The target, a TerB family tellurite resistance protein from Clostridium: MFLNELNKKESIAFVNLVELLAKSDNLFAKKEKNLICDYIEELSLNKDEIPHMSFDKIIEQLKDSTSRIKNIIYLELIGLALIDGSFDEEEIKFLNAIAGQFKFTREDQQKFIDFFKILKDKYDSTFLDADSKINSLKELAESIL

The starting design, a minibinder of 63 residues: SKSISEEYKDLAELFRSLSEDDRPGIFALFRGVMGGDRPSEYLRKHDNGELSASDLKKIYIDR

The two are predicted to dock like this:
Amino acid sequence: MFLNELNKKESIAFVNLVELLAKSDNLFAKKEKNLICDYIEELSLNKDEIPHMSFDKIIEQLKDSTSRIKNIIYLELIGLALIDGSFDEEEIKFLNAIAGQFKFTREDQQKFIDFFKILKDKYDSTFLDADSKINSLKELAESIL
Amino acid sequence: SKSISEEYKDLAELFRSLSEDDRPGIFALFRGVMGGDRPSEYLRKHDNGELSASDLKKIYIDR
């Protein structure tokens, strides 16, 4: 599980990034509340102890994190932007701002984009079961993270 | 050669073109890769016919 690699500070920063992503496309949604609750449970956080943070403070909290941690956070944010079918220019601007702060190259970003193209191709496959699809994509994620 | 913003727009269009029934399943697969056992179990149950696309939609999209 890649998200378990985040420490508490990184997990709090990630949850704040999810909140900011949701606001960038004008969706104030039940989805945001449900997603944040799911991440809080998954990351073993205490909901009552999660401060709200500005973008600049979030970046400060993550600046000394490893490239692997930044990659995991960014890959997850792309997936969230894609899920609701409303991934638009505002969400692209937000992701580009994060990529700039994380100092991702174009090649790094292309690898992340290509992961989701392969994810869709694996989902469409009728020859692989769920575990085979997950394991194949975990190997791919491991090679780009 | 495409700009990275054009690549994101192409990816967004690829996922926007998905049927509403496929969208939750693709997200469940992604969560199974990045997350824990619960998303993987939801995907297995969907493949086995134990969870409908509507059930996955309730879990991930439409609560």

The site was mostly helical. The binder's first helix lay against target Leu82, Phe87, Ile113 and Phe116, and its second covered a hydrophobic stretch that included target Leu75, Ile83, Leu119 and Leu137. The third reached target Ala130 and Ile134. All structures and changes in binding described here came from computation, not experiment.

Round 1 changed binder Arg16 to Asp, in the first helix, and the modelled interface stayed about the same. A hydrogen bond to the backbone of target Phe87 gave way to one with neighbouring Ser86, which may explain why reversing the charge was tolerated. The starting design remained the best design so far.

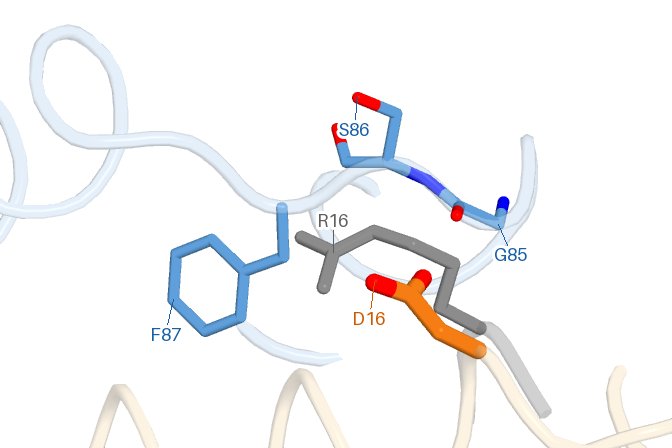
Binder Arg16 (gray) to Asp (orange), with target Gly85, Ser86 and Phe87 in blue. These views use one predicted model apiece and draw its polar contacts as dashes; the text goes by what most predictions agree on, which may be fewer bonds.

In round 2, Lys9 to Asp in the same helix made little difference. The salt bridge to target Glu89 disappeared, as did binder Ser5's hydrogen bond to target Asn96, and the aspartate only grazed target Ile92. Neither lost bond seemed essential.

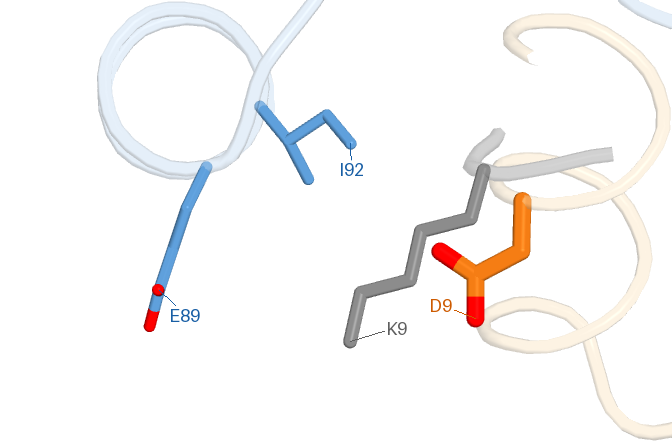
Binder Lys9 to Asp, beside target Glu89 and Ile92.

Round 3 paired Ser5 to Thr with Glu7 to Asn, early in the binder's first helix, and the modelled interface held steady. Threonine kept a hydroxyl and the hydrogen bond to target Asn96. Asparagine gave up a salt bridge to target Lys117 but hydrogen-bonded to target Gln110, perhaps in compensation.

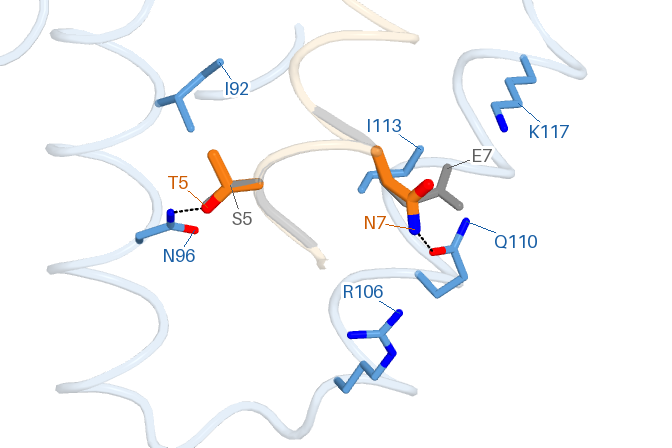
Binder Ser5 to Thr and Glu7 to Asn, near target Asn96, Gln110 and Lys117.

Round 4 combined Leu11 to Gly in the binder's first helix with Arg23 to Leu in its second, and the modelled interface deteriorated. Leu11 had nestled against target Leu82, Ile113 and Phe116, whereas glycine scarcely reached Leu82. The new Leu23 kept arginine's contact with target Ile83 but not Asp84. Glycine removes hydrophobic packing and tends to destabilize helices, making it the likelier cause, though neither mutation was tested alone.

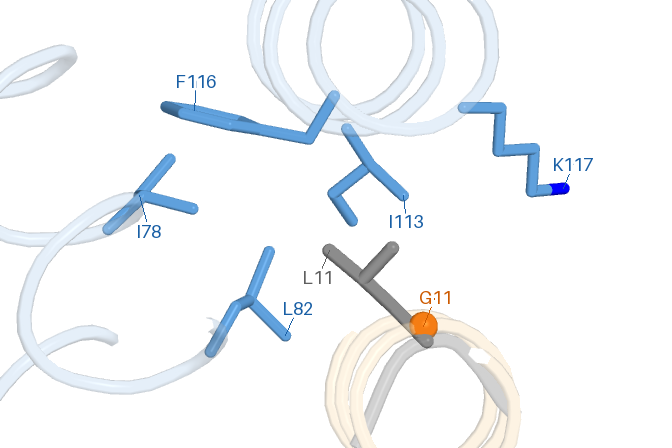
Binder Leu11 to Gly, among target Leu82, Ile113 and Phe116.

Binder Arg23 to Met, in round 5, left the modelled interface much as it was. Like leucine, methionine rested on target Ile83 and lost Asp84. That this cost little pointed further toward the glycine as the previous round's problem.

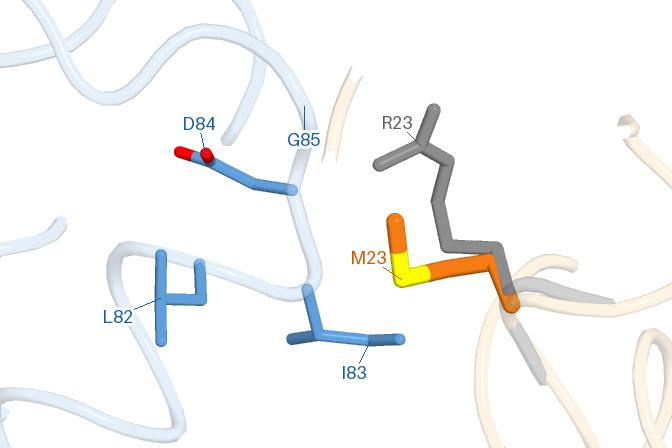
Binder Arg23 to Met, beside target Ile83 and Asp84.

Round 6 changed Phe27 to Leu in the binder's second helix, with no clear effect. The ring had touched target Leu80 and Ile83, and leucine kept only Ile83. Binder Phe15 gained contacts with target Ile83 and Leu119, possibly offsetting the loss.

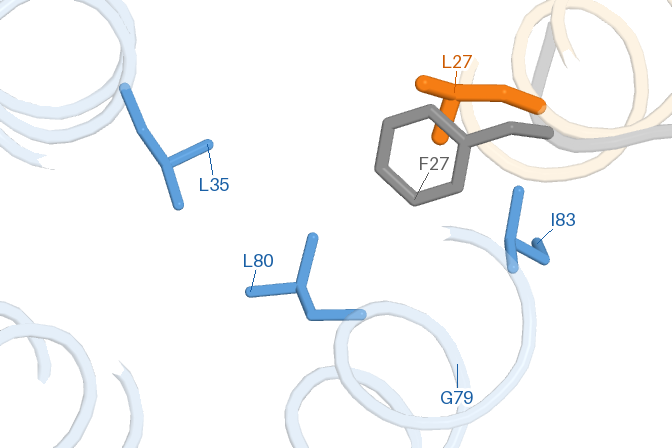
Binder Phe27 to Leu, near target Leu35, Leu80 and Ile83.

With binder Lys9 to Glu in round 7, the modelled interface was essentially unchanged. Glutamate lost the salt bridge to target Glu89 and merely brushed Ile92, as aspartate had. Salt bridges often add little when water competes for the charges.

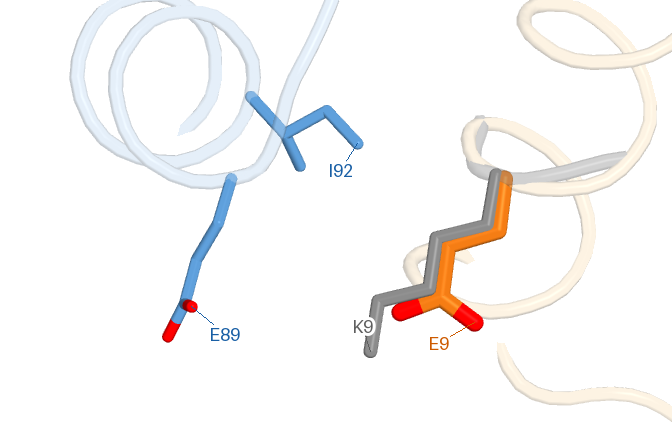
Binder Lys9 to Glu, beside target Glu89 and Ile92.

Round 8 took Ser40 to Asn in the binder's third helix, and the modelled interface neither improved nor deteriorated. Asparagine settled against target Ile134, which serine had hardly reached, but a polar amide may gain little from a hydrocarbon neighbour.

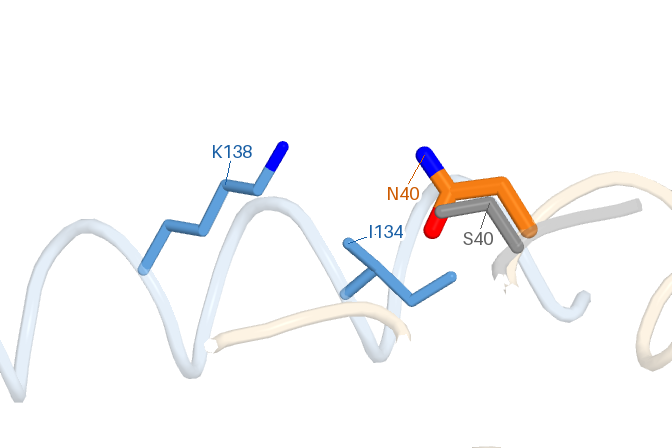
Binder Ser40 to Asn, near target Ile134 and Lys138.

In round 9, binder Lys9 to Asn and Leu14 to Lys together produced no appreciable change. Position 9 again lost its bridge to target Glu89. Farther along the first helix, lysine's long chain preserved leucine's contact with target Lys120 and added a salt bridge to target Asp121. No mutation had yet been carried forward.

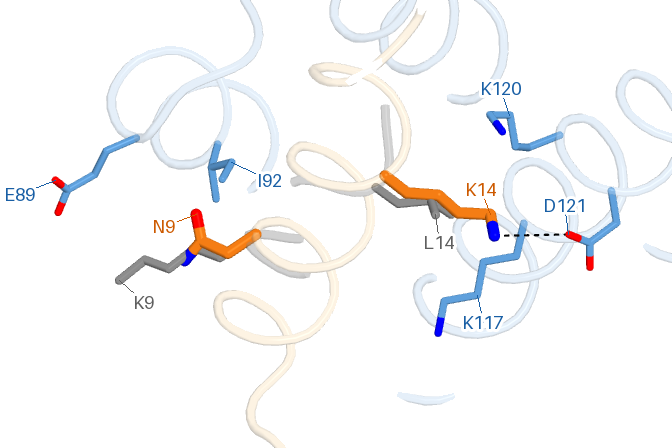
Binder Lys9 to Asn and Leu14 to Lys, with target Glu89, Lys120 and Asp121.

Round 10 changed Asp47 to Leu in the binder's third helix, and the modelled interface improved. Aspartate had hydrogen-bonded to the backbone of target Ala130, whereas leucine packed against Ala130 and Lys133. Alanine's methyl group and lysine's hydrocarbon stem offer nonpolar surface, which leucine could probably cover without the cost of stripping water from a charge. This became the best design so far.

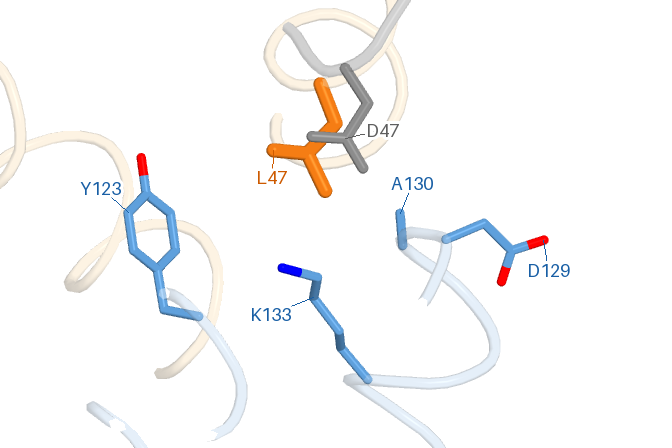
Binder Asp47 to Leu, among target Tyr123, Ala130 and Lys133.

On that background, round 11 tried Ile61 to Thr in the binder's fourth helix, to little effect. Isoleucine had only skimmed target Lys31 and Asn34. Threonine leaned on Lys31 and bonded through its backbone to Asn34, but these additions brought no evident benefit.

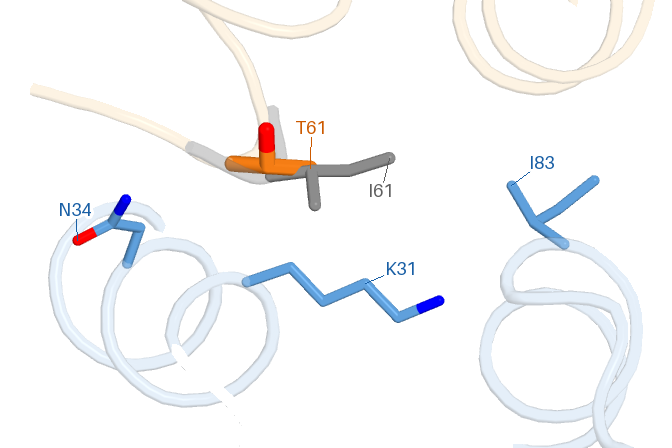
Binder Ile61 to Thr, near target Lys31 and Asn34.

Round 12 joined binder Leu29 to Arg, in the second helix, with Asp62 to Thr, in the tail, and the modelled interface stayed level. Arginine retained packing with target Leu119 and Leu137, lost Tyr123, Lys133 and Ile134, and hydrogen-bonded to the target backbone at Leu119 and Asp121. Its long stem may have partly stood in for leucine. Position 62 lost only a faint contact with target Asn34.

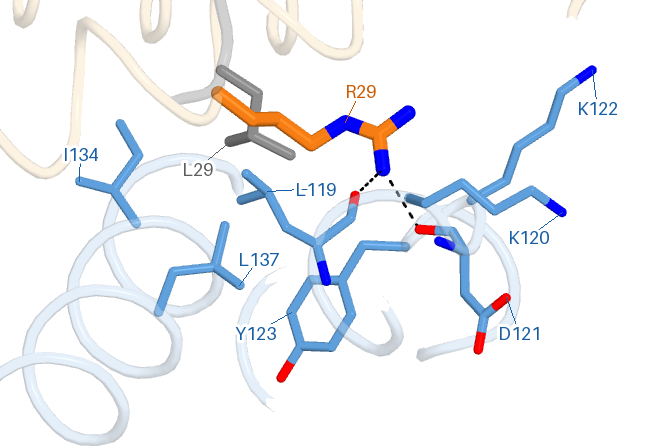
Binder Leu29 to Arg, among target Leu119, Asp121, Tyr123 and Leu137.

Tyr8 to Pro and Phe15 to Tyr, both in the binder's first helix, left the modelled interface about even in round 13. Proline kept contact with target Ile92 but lost Phe87, Ile113 and the hydrogen bonds to Tyr74 and Gln109. The helix appeared to shift: binder Tyr15 met target Leu82 and Phe87, while binder Leu14 took over the contact with target Phe116. The contacts did not explain why so much loss was tolerated.

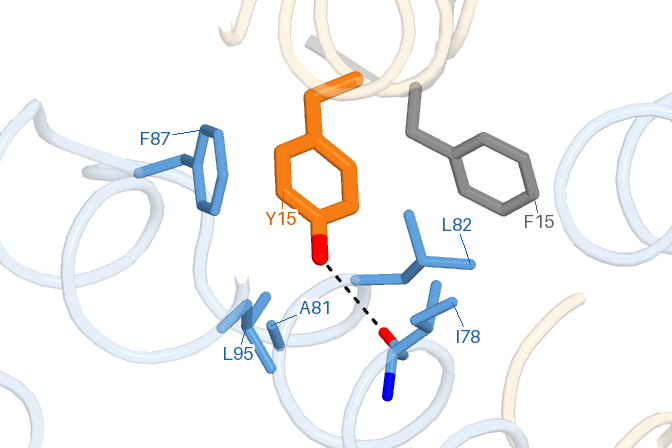
Binder Phe15 to Tyr, with the old binder laid onto the new pose, near target Leu82 and Phe87.

Round 14 combined binder Phe15 to Tyr with Ile61 to Phe, and the modelled interface improved. Tyrosine kept phenylalanine's packing against target Leu82, Phe116 and Lys120 and added a hydrogen bond to the backbone of Phe116. Binder Phe61 turned glancing contacts into packing against target Lys31 and a backbone hydrogen bond to target Asn34, as threonine had done without benefit. The gain could have come from the new hydroxyl, the larger ring at position 61, or both. Both mutations joined Leu47 in the best design so far.

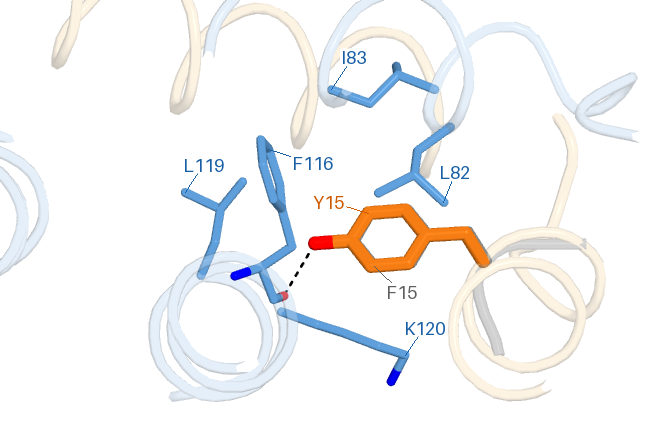
Binder Phe15 to Tyr, among target Leu82, Phe116 and Lys120.

In round 15, binder Ser40 to Tyr made no real difference. The ring reached target Ile134 more fully than serine had, but binder Leu29 lost target Lys133 and Ile134, and binder Leu43 lost target Ala130. Packing seemed to have been merely redistributed.

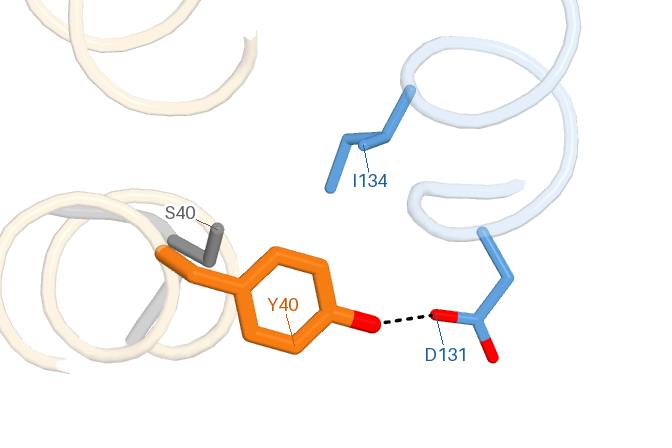
Binder Ser40 to Tyr, beside target Asp131 and Ile134.

After binder Ile4 to Pro in round 16, the modelled interface again held steady. Proline kept contact with target Gln109 and exchanged Ile113 for Arg106. The position lay at the start of the first helix, where proline is usually easiest to accommodate.

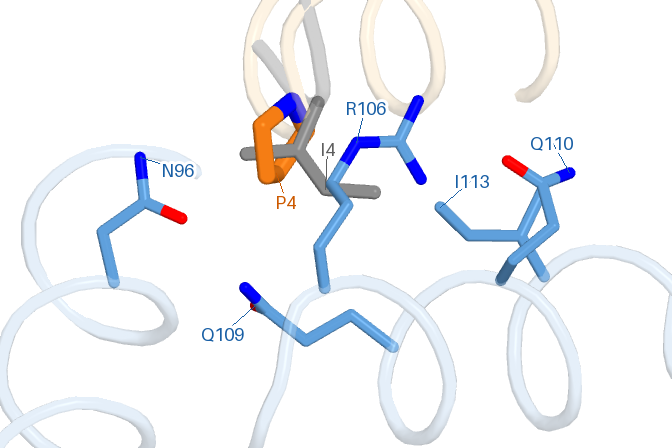
Binder Ile4 to Pro, near target Arg106, Gln109 and Ile113.

Round 17 changed Leu43 to Ala in the binder's third helix, which improved the modelled interface. Alanine kept contact with target Ile134 and gave up Ala130, while binder Ile26 and Phe30 gained packing against target Leu119 and Leu75, respectively. Trimming the side chain may have let the second helix settle more closely. The mutation was kept.

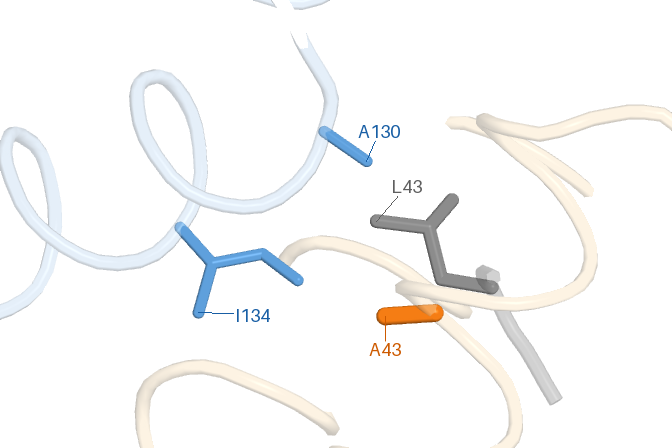
Binder Leu43 to Ala, beside target Ala130 and Ile134.

The best design overall carried Phe15 to Tyr, Leu43 to Ala, Asp47 to Leu and Ile61 to Phe. Its modelled interface had improved greatly over the start and was predicted with confidence.

Its sequence: SKSISEEYKDLAELYRSLSEDDRPGIFALFRGVMGGDRPSEYARKHLNGELSASDLKKIYFDR

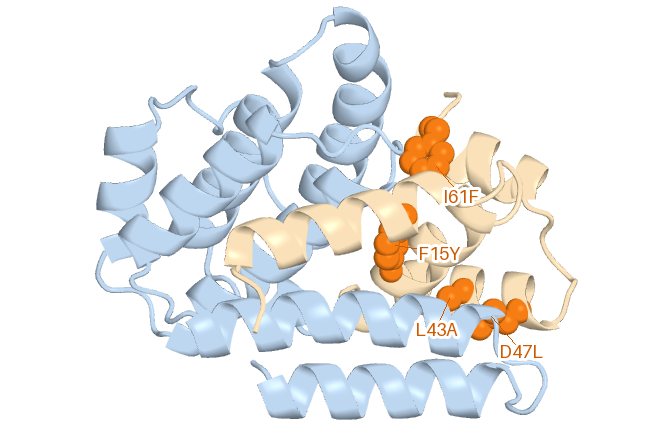
The final complex, with the target pale blue, the binder pale orange and the side chains that differ from the start as orange spheres.

Taken together, the predictions favored a hydrophobic core built on the binder's first two helices, with Leu11 and an aromatic residue at position 15 against target Leu82 and Phe116. Binder Ile26, Phe30, Val33 and Met34 extended that core, and binder Arg31 formed salt bridges with target Glu42 and Glu76, although these positions were never varied. Near target Ala130, Lys133 and Ile134, the predictions preferred leucine to aspartate at binder position 47 and, alongside it, a small alanine at 43. They also favored binder Tyr15 and Phe61 as a pair. Charge reversals at binder positions 9 and 16 and extra bulk at 40 offered little. The change to avoid was Leu11 to Gly with Arg23 to Leu, most plausibly because it uncovered the target's hydrophobic patch at Leu82, Ile113 and Phe116.